Engineer: The target is a bacterial TROVE domain-containing protein: MLNAYGFEGPVWDAAKKQATNALVEVARRRGRIAYSELVAQITALSLEPHDPRLFHLLGEISSEEDAAGRGMLTAIVVHKFGDMQPGPGFFELAKSRGRNTKDMLACWIAEFNKVHDYWANKRAGT

The starting nanobody, numbered sequentially along its chain, is: QVQLVESGGGLVQPGGSLRLSCAASGSTLNFDEIGWYRQAPGEQRESVASMYRDGSTGYADSVKGRFTISRDNAKNTVALQMNSLKPEDTAVYYCHALDLIRGRLYDYWGQGTQVTVSS

This is the structural model for those sequences.
Amino acid sequence: MLNAYGFEGPVWDAAKKQATNALVEVARRRGRIAYSELVAQITALSLEPHDPRLFHLLGEISSEEDAAGRGMLTAIVVHKFGDMQPGPGFFELAKSRGRNTKDMLACWIAEFNKVHDYWANKRAGT
Amino acid sequence: QVQLVESGGGLVQPGGSLRLSCAASGSTLNFDEIGWYRQAPGEQRESVASMYRDGSTGYADSVKGRFTISRDNAKNTVALQMNSLKPEDTAVYYCHALDLIRGRLYDYWGQGTQVTVSS
Repeated sequence: MLNAYGFEGPVWDAAKKQATNALVEVARRRGRIAYSELVAQITALSLEPHDPRLFHLLGEISSEEDAAGRGMLTAIVVHKFGDMQPGPGFFELAKSRGRNTKDMLACWIAEFNKVHDYWANKRAGT
Repeated sequence: QVQLVESGGGLVQPGGSLRLSCAASGSTLNFDEIGWYRQAPGEQRESVASMYRDGSTGYADSVKGRFTISRDNAKNTVALQMNSLKPEDTAVYYCHALDLIRGRLYDYWGQGTQVTVSS
């Protein structure tokens, strides 16, 4: 059966795993990744960089990582040009997970650094 | 230590112009982003104009066509030319820079300069 976003559950789970693995690798090298570059790493299903379903996929990833104490992993997914910040969905999720978003820039910087601090201190295969 | 110091604020009548300047010390202007935020009383800070490392610029919709950001690398300054000023432009204007250094985001704020548009 299709999930709420129009995909078969196993396809959605495979895409989420692909995205998570790509993001963890980026975080380990203290990098950041554009939405368009991230969707290129997702081969289990086809998403465009501005697809609302991509933002929901990323929200699930960040919620799961935050619940595990590793920070909102998708803080490192940013616009390719311009402000190089996450889109509005990141901040909506951050607020829902207890972050203070009154100063959105400060919220993002803190979460970005938390993600990098966690993963950059991990060796590959740990 | 990166420091940003704003100047050029003041009182101006509606329709007037002001030019703000931000002088950087402790670094060249080679940030990921440098630009201007503003904050009116009781409001959140909002981005007004930005210049990015690749030389591109961005503007809030409310100021497009009226405000222009520019840089002077020799003086290590970034300027905001504000034309056709309106009362709703009244705010403290802050210079802000954002940089990614060894995998960490750092931002720097000036102390702010008051712009008041009133008849």

Analyst: All structures and binding effects here are predicted by computation rather than measured.

Engineer: What happens with glycine in place of the binder's Asp32 and serine in place of Leu98?

Analyst: That design is predicted to bind much more weakly, with no reliable pose. Originally, Asp32 in CDR1 forms a salt bridge with target Arg32, and Leu98 in CDR3 rests against target Trp108 and Ile109. Losing either the charge or the hydrophobic bulk could be responsible.

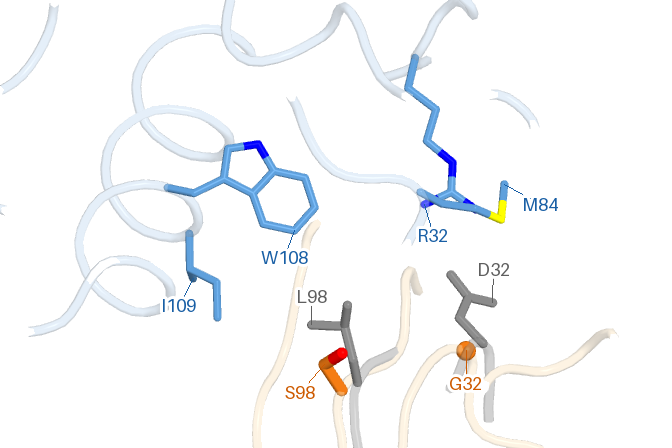
Gly32 and Ser98 near target Arg32, Trp108 and Ile109, with old side chains gray, new ones orange and target residues blue. The close-ups each come from a single predicted structure, whose polar contacts are dashed; the discussion ignores those that don't recur across predictions.

Engineer: What about phenylalanine for Arg102, glutamine for Arg104 and phenylalanine for Leu105, all in CDR3?

Analyst: The calculation strongly disfavors them and cannot place the binder confidently. Arg102 only grazes the target, but Arg104 pairs with target Asp117, and Leu105 nestles against target Trp108, Ile109 and Phe112. Glutamine gives up the charge, and a rigid ring may not fit leucine's space.

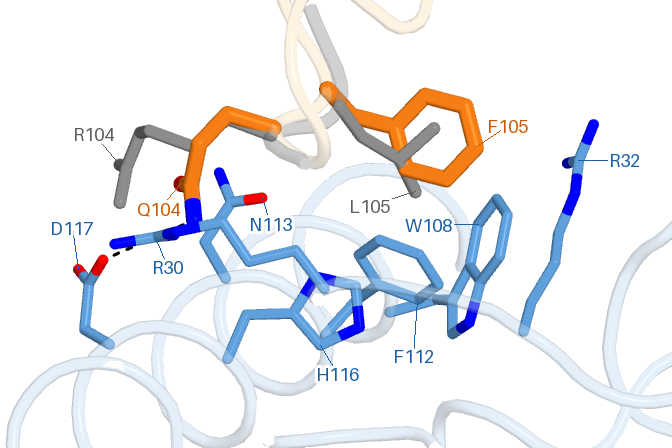
Gln104 and Phe105 near target Trp108, Phe112, Asn113 and Asp117.

Engineer: And arginine in place of Leu100, also in CDR3?

Analyst: It is predicted to diminish binding. Leucine lies against target Phe112. Arginine instead hydrogen-bonds to the backbone of target Arg30, but brings positive charge close to target Arg32, and that repulsion probably outweighs the new bond.

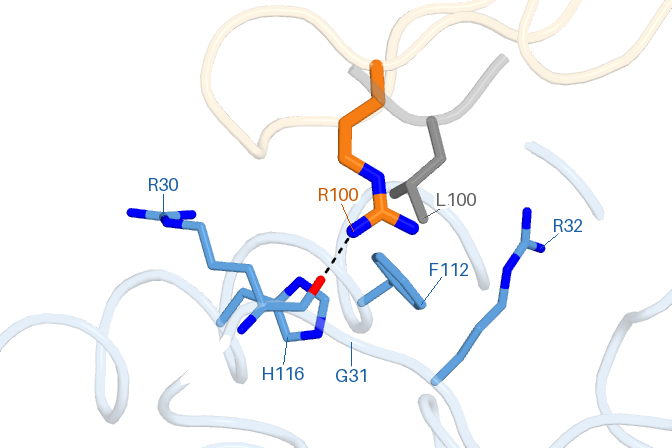
Arg100 in place of leucine, near target Arg30, Arg32 and Phe112.

Engineer: Tyrosine in place of Arg102?

Analyst: Predicted binding is essentially unchanged. Both side chains merely brush target Arg30, so this position seems to contribute little. The starting design remains the current lead.

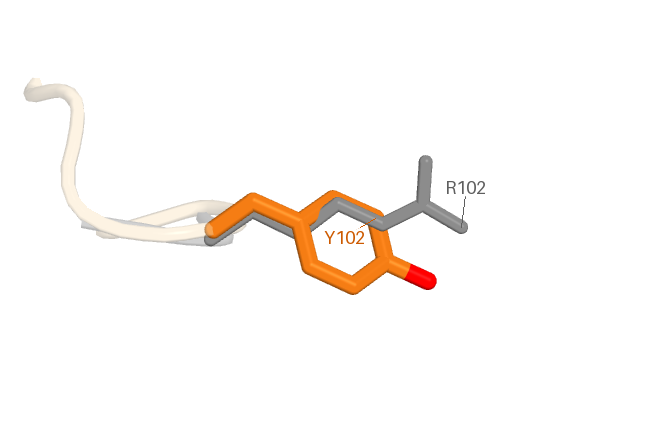
Tyr102 in place of arginine, with no target residue close enough to draw.

Engineer: Suppose we put phenylalanine in place of Leu100, leucine in place of Ile101 and asparagine in place of Asp107.

Analyst: This design is predicted to bind more tightly and becomes the current lead, with all three mutations. Phe100 keeps the contact with target Phe112 and extends to Gly31, Arg32 and His116. Position 101 makes no lasting contact either way, and 107 stays against target Ile109. Elsewhere, binder Asp54 gains a hydrogen bond to the backbone of target Gly82, binder Arg104 nears the like-charged target Arg30, and framework Trp109 leaves target Leu105. The ring's broader packing may help, but its share isn't isolated.

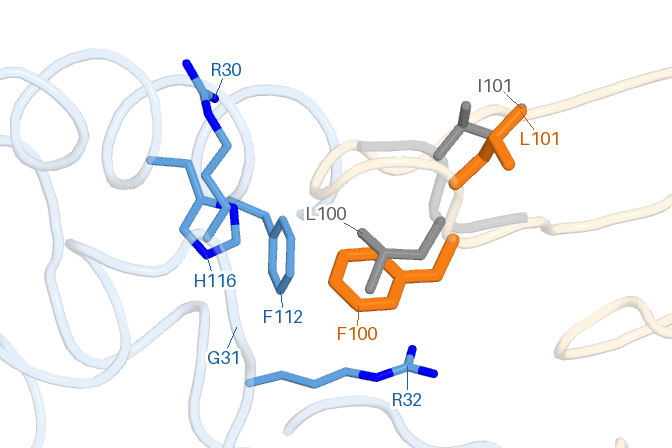
Phe100 and Leu101 with target Arg32, Phe112 and His116.

Engineer: How about asparagine for Ser56 in CDR2 and leucine for Gly103 in CDR3?

Analyst: The pair is predicted to diminish binding sharply, leaving no dependable pose. In the current lead, Ser56 hardly reaches target Gly82, while the backbone of Gly103 hydrogen-bonds to target His116. A bulky side chain might crowd that close approach.

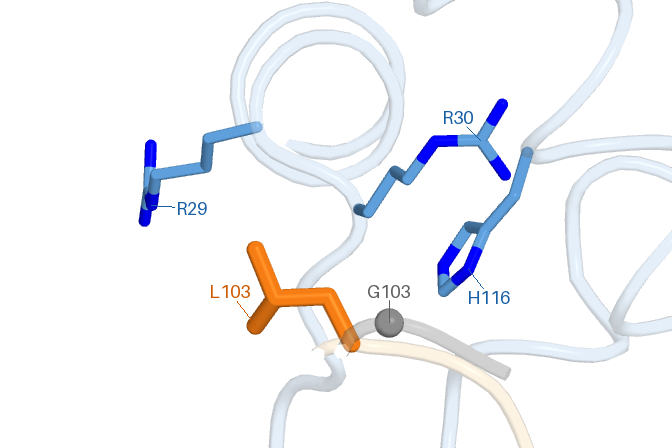
Leu103 in place of glycine, near target Arg29, Arg30 and His116.

Engineer: Tyrosine in place of both Phe100 and Asn107?

Analyst: The calculation disfavors that. Tyr100 still meets target Arg32 and Phe112 and adds a hydrogen bond to the Arg30 backbone, but loses Gly31 and His116. Tyr107 stays on target Ile109, while binder Leu98 slips off target Trp108. The lost packing may explain it, and either tyrosine could be the cause.

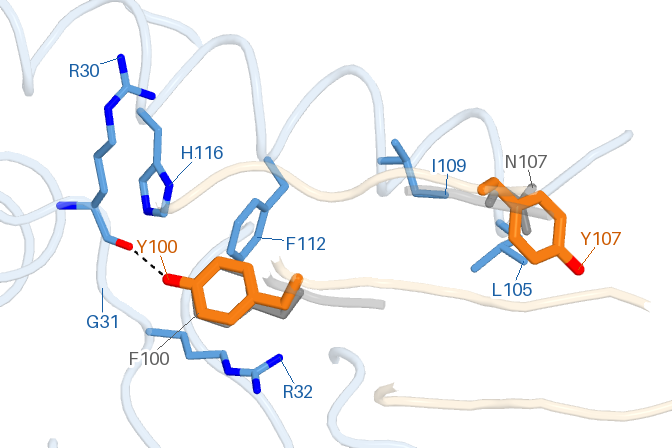
Tyr100 and Tyr107 near target Arg30, Arg32, Ile109 and Phe112.

Engineer: What do valine for Tyr52, lysine for Ser56 and alanine for Gly103 do?

Analyst: They are predicted to diminish binding greatly, and the pose becomes uncertain. Tyr52 in CDR2 lies across target Gly82 and Asp83, which valine may be too short to cover. Gly103 is altered too, so the cause is ambiguous.

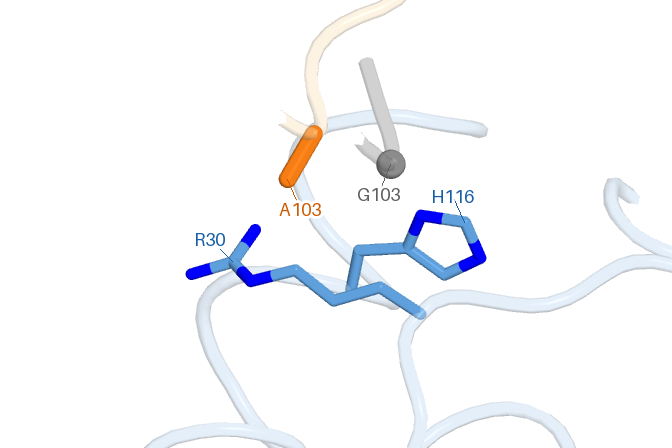
Ala103 in place of glycine, beside target Arg30 and His116.

Engineer: And alanine in place of Gly103 alone?

Analyst: Even that is predicted to bind far more weakly. Alanine touches target Arg30, and the backbone hydrogen bond to target His116 disappears. The loop seems to need glycine's small size or its unusual backbone freedom, which could also account for the previous designs that replace it.

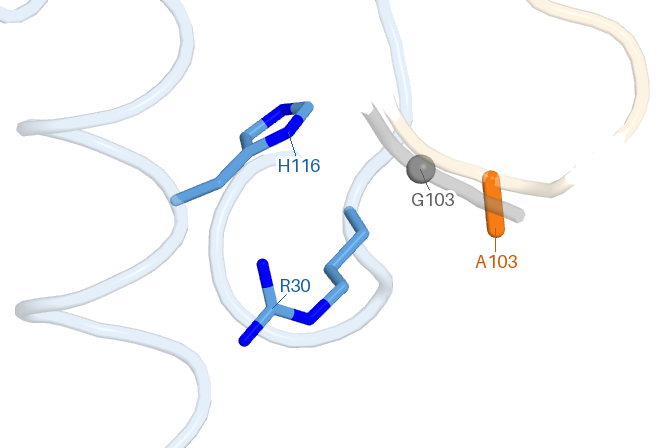
The lone Ala103 mutation near target Arg30 and His116.

Engineer: What about lysine for Tyr52, tyrosine for Arg104 and methionine for Asn107?

Analyst: This combination is heavily disfavored by the calculation, with no trustworthy pose. It removes the ring over target Gly82 and Asp83, and the arginine that lies along target Asn113 and pairs with Asp117. It also alters the residue on target Ile109. Any of these could matter.

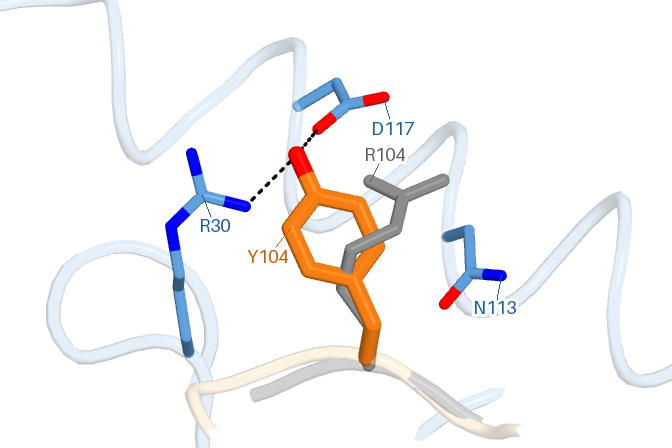
Tyr104 in place of arginine, near target Arg30, Asn113 and Asp117.

Engineer: Aspartate for Tyr52, lysine for Arg104 and arginine for Leu105?

Analyst: The design is predicted to bind much more weakly, and its placement is unresolved. Lysine preserves the charge at 104. However, Asp52 would bring negative charge toward target Asp83, and Arg105 would put a charge on the hydrophobic patch leucine covers. Both are plausible penalties.

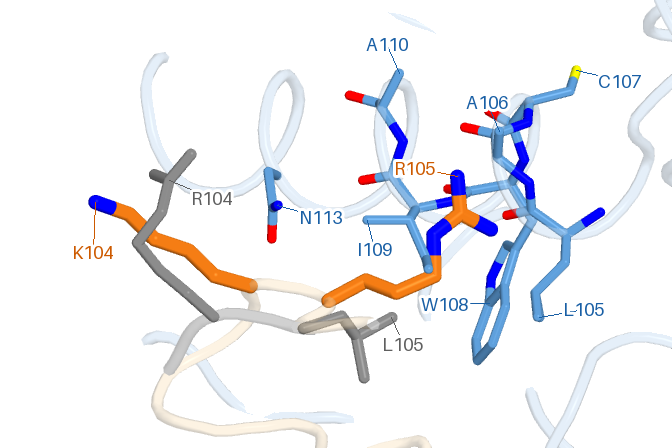
Lys104 and Arg105, laid onto the earlier design's pose, near target Trp108, Ile109 and Asn113.

Engineer: Histidine in place of Phe100?

Analyst: It is predicted to diminish binding substantially. Histidine keeps target Arg32 and Phe112 but loses Gly31 and His116. A smaller, more polar ring may pack less well, though the contacts don't fully explain so large a drop.

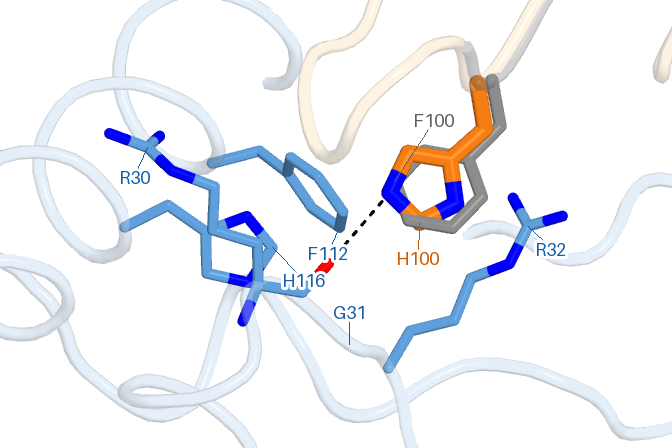
His100 in place of phenylalanine, near target Gly31, Arg32, Phe112 and His116.

Engineer: Glutamine in place of Asn107?

Analyst: This is predicted to boost binding, and Gln107 joins the current lead. Both amides rest on target Ile109. The extra methylene might improve the fit, but the contacts show no difference.

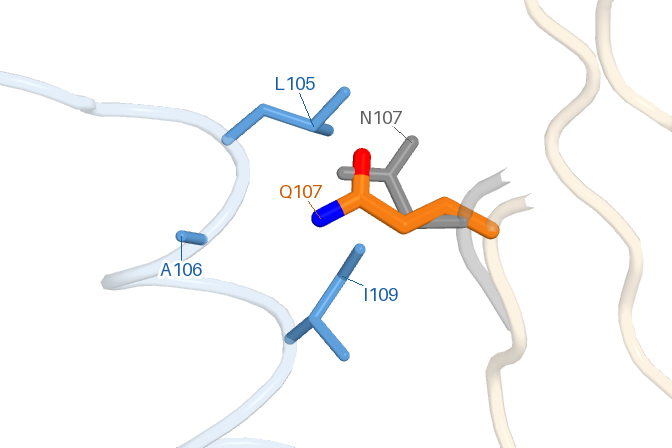
Gln107 in place of asparagine, near target Leu105, Ala106 and Ile109.

Engineer: What about arginine for Asp54 in CDR2 and phenylalanine for Leu105?

Analyst: The calculation strongly disfavors the pair and finds no convincing pose. Asp54 hydrogen-bonds to the backbone of target Gly82, which a longer, oppositely charged residue may not reproduce. Phe105 again appears in a much weaker prediction, though never alone.

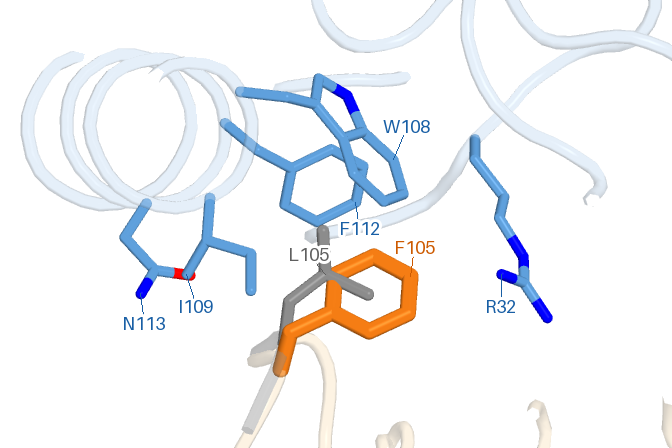
Phe105 in place of leucine, near target Trp108, Ile109 and Phe112.

Engineer: Aspartate for Gly103 and valine for Leu105?

Analyst: Together they are predicted to bind far more weakly, without a settled pose. Replacing the glycine could suffice, judging by alanine. The shorter valine might also loosen the packing on target Trp108, Ile109 and Phe112, or disturb the backbone hydrogen bond from 105 to target Asn113.

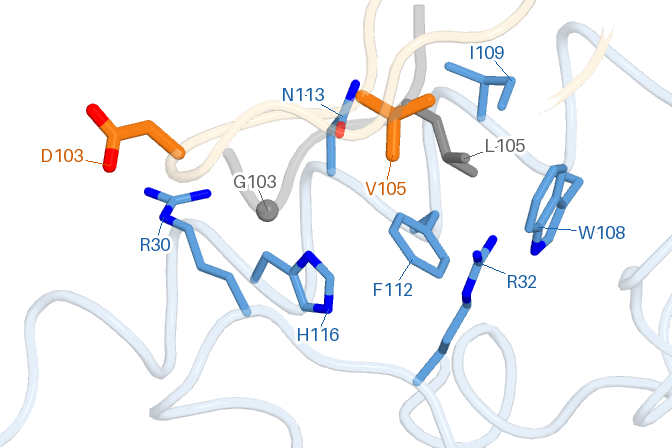
Asp103 and Val105 near target Trp108, Phe112, Asn113 and His116.

Engineer: And isoleucine in place of Thr28 in CDR1, with glutamate in place of Phe100?

Analyst: The calculation favors this design, making it the current lead. Glu100 trades the ring's packing for a salt bridge with target Arg32, while position 28 has no persistent contact before or after. Binder Arg53 now meets target Met84, and Gln107 also reaches target Leu105. Charge pairing is a likely contributor, consistent with arginine's predicted penalty at 100, though Ile28 may act indirectly.

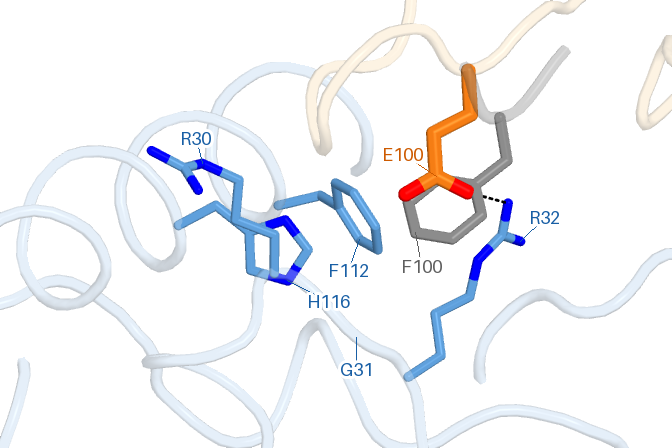
Glu100 in place of phenylalanine, near target Arg30, Arg32 and Phe112.

Engineer: Which design is best overall?

Analyst: That one, carrying Ile28, Glu100, Leu101 and Gln107. It is predicted to bind much more tightly than the start, with a confidently modelled interface: QVQLVESGGGLVQPGGSLRLSCAASGSILNFDEIGWYRQAPGEQRESVASMYRDGSTGYADSVKGRFTISRDNAKNTVALQMNSLKPEDTAVYYCHALDELRGRLYQYWGQGTQVTVSS

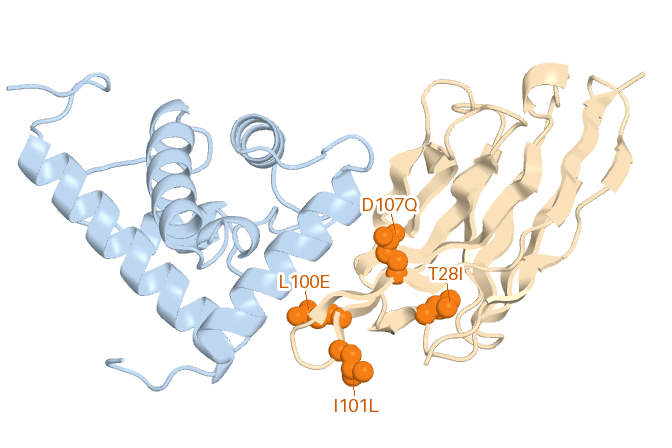
The whole final complex, with the target pale blue, the binder pale orange and side chains that differ from the start as orange spheres.

Engineer: What does this target want from a binder?

Analyst: The predictions favor a CDR3 that follows the target's helix: hydrophobic Leu98 and Leu105 over the patch formed by target Trp108, Ile109 and Phe112, glycine at 103 bonding to target His116, positive Arg104 facing target Asp117, and Gln107 on target Leu105 and Ile109. Acidic Asp32 and Glu100 pair with target Arg32, with phenylalanine an alternative at 100. In CDR2, Tyr52, Arg53 and Asp54 hold the target loop from Gly82 to Met84.

The clearest things to avoid are a side chain at 103 and arginine or histidine at 100. Replacing binder Asp32, Tyr52, Asp54, Leu98, Arg104 or Leu105 also looks risky, though those mutations appear only in combinations.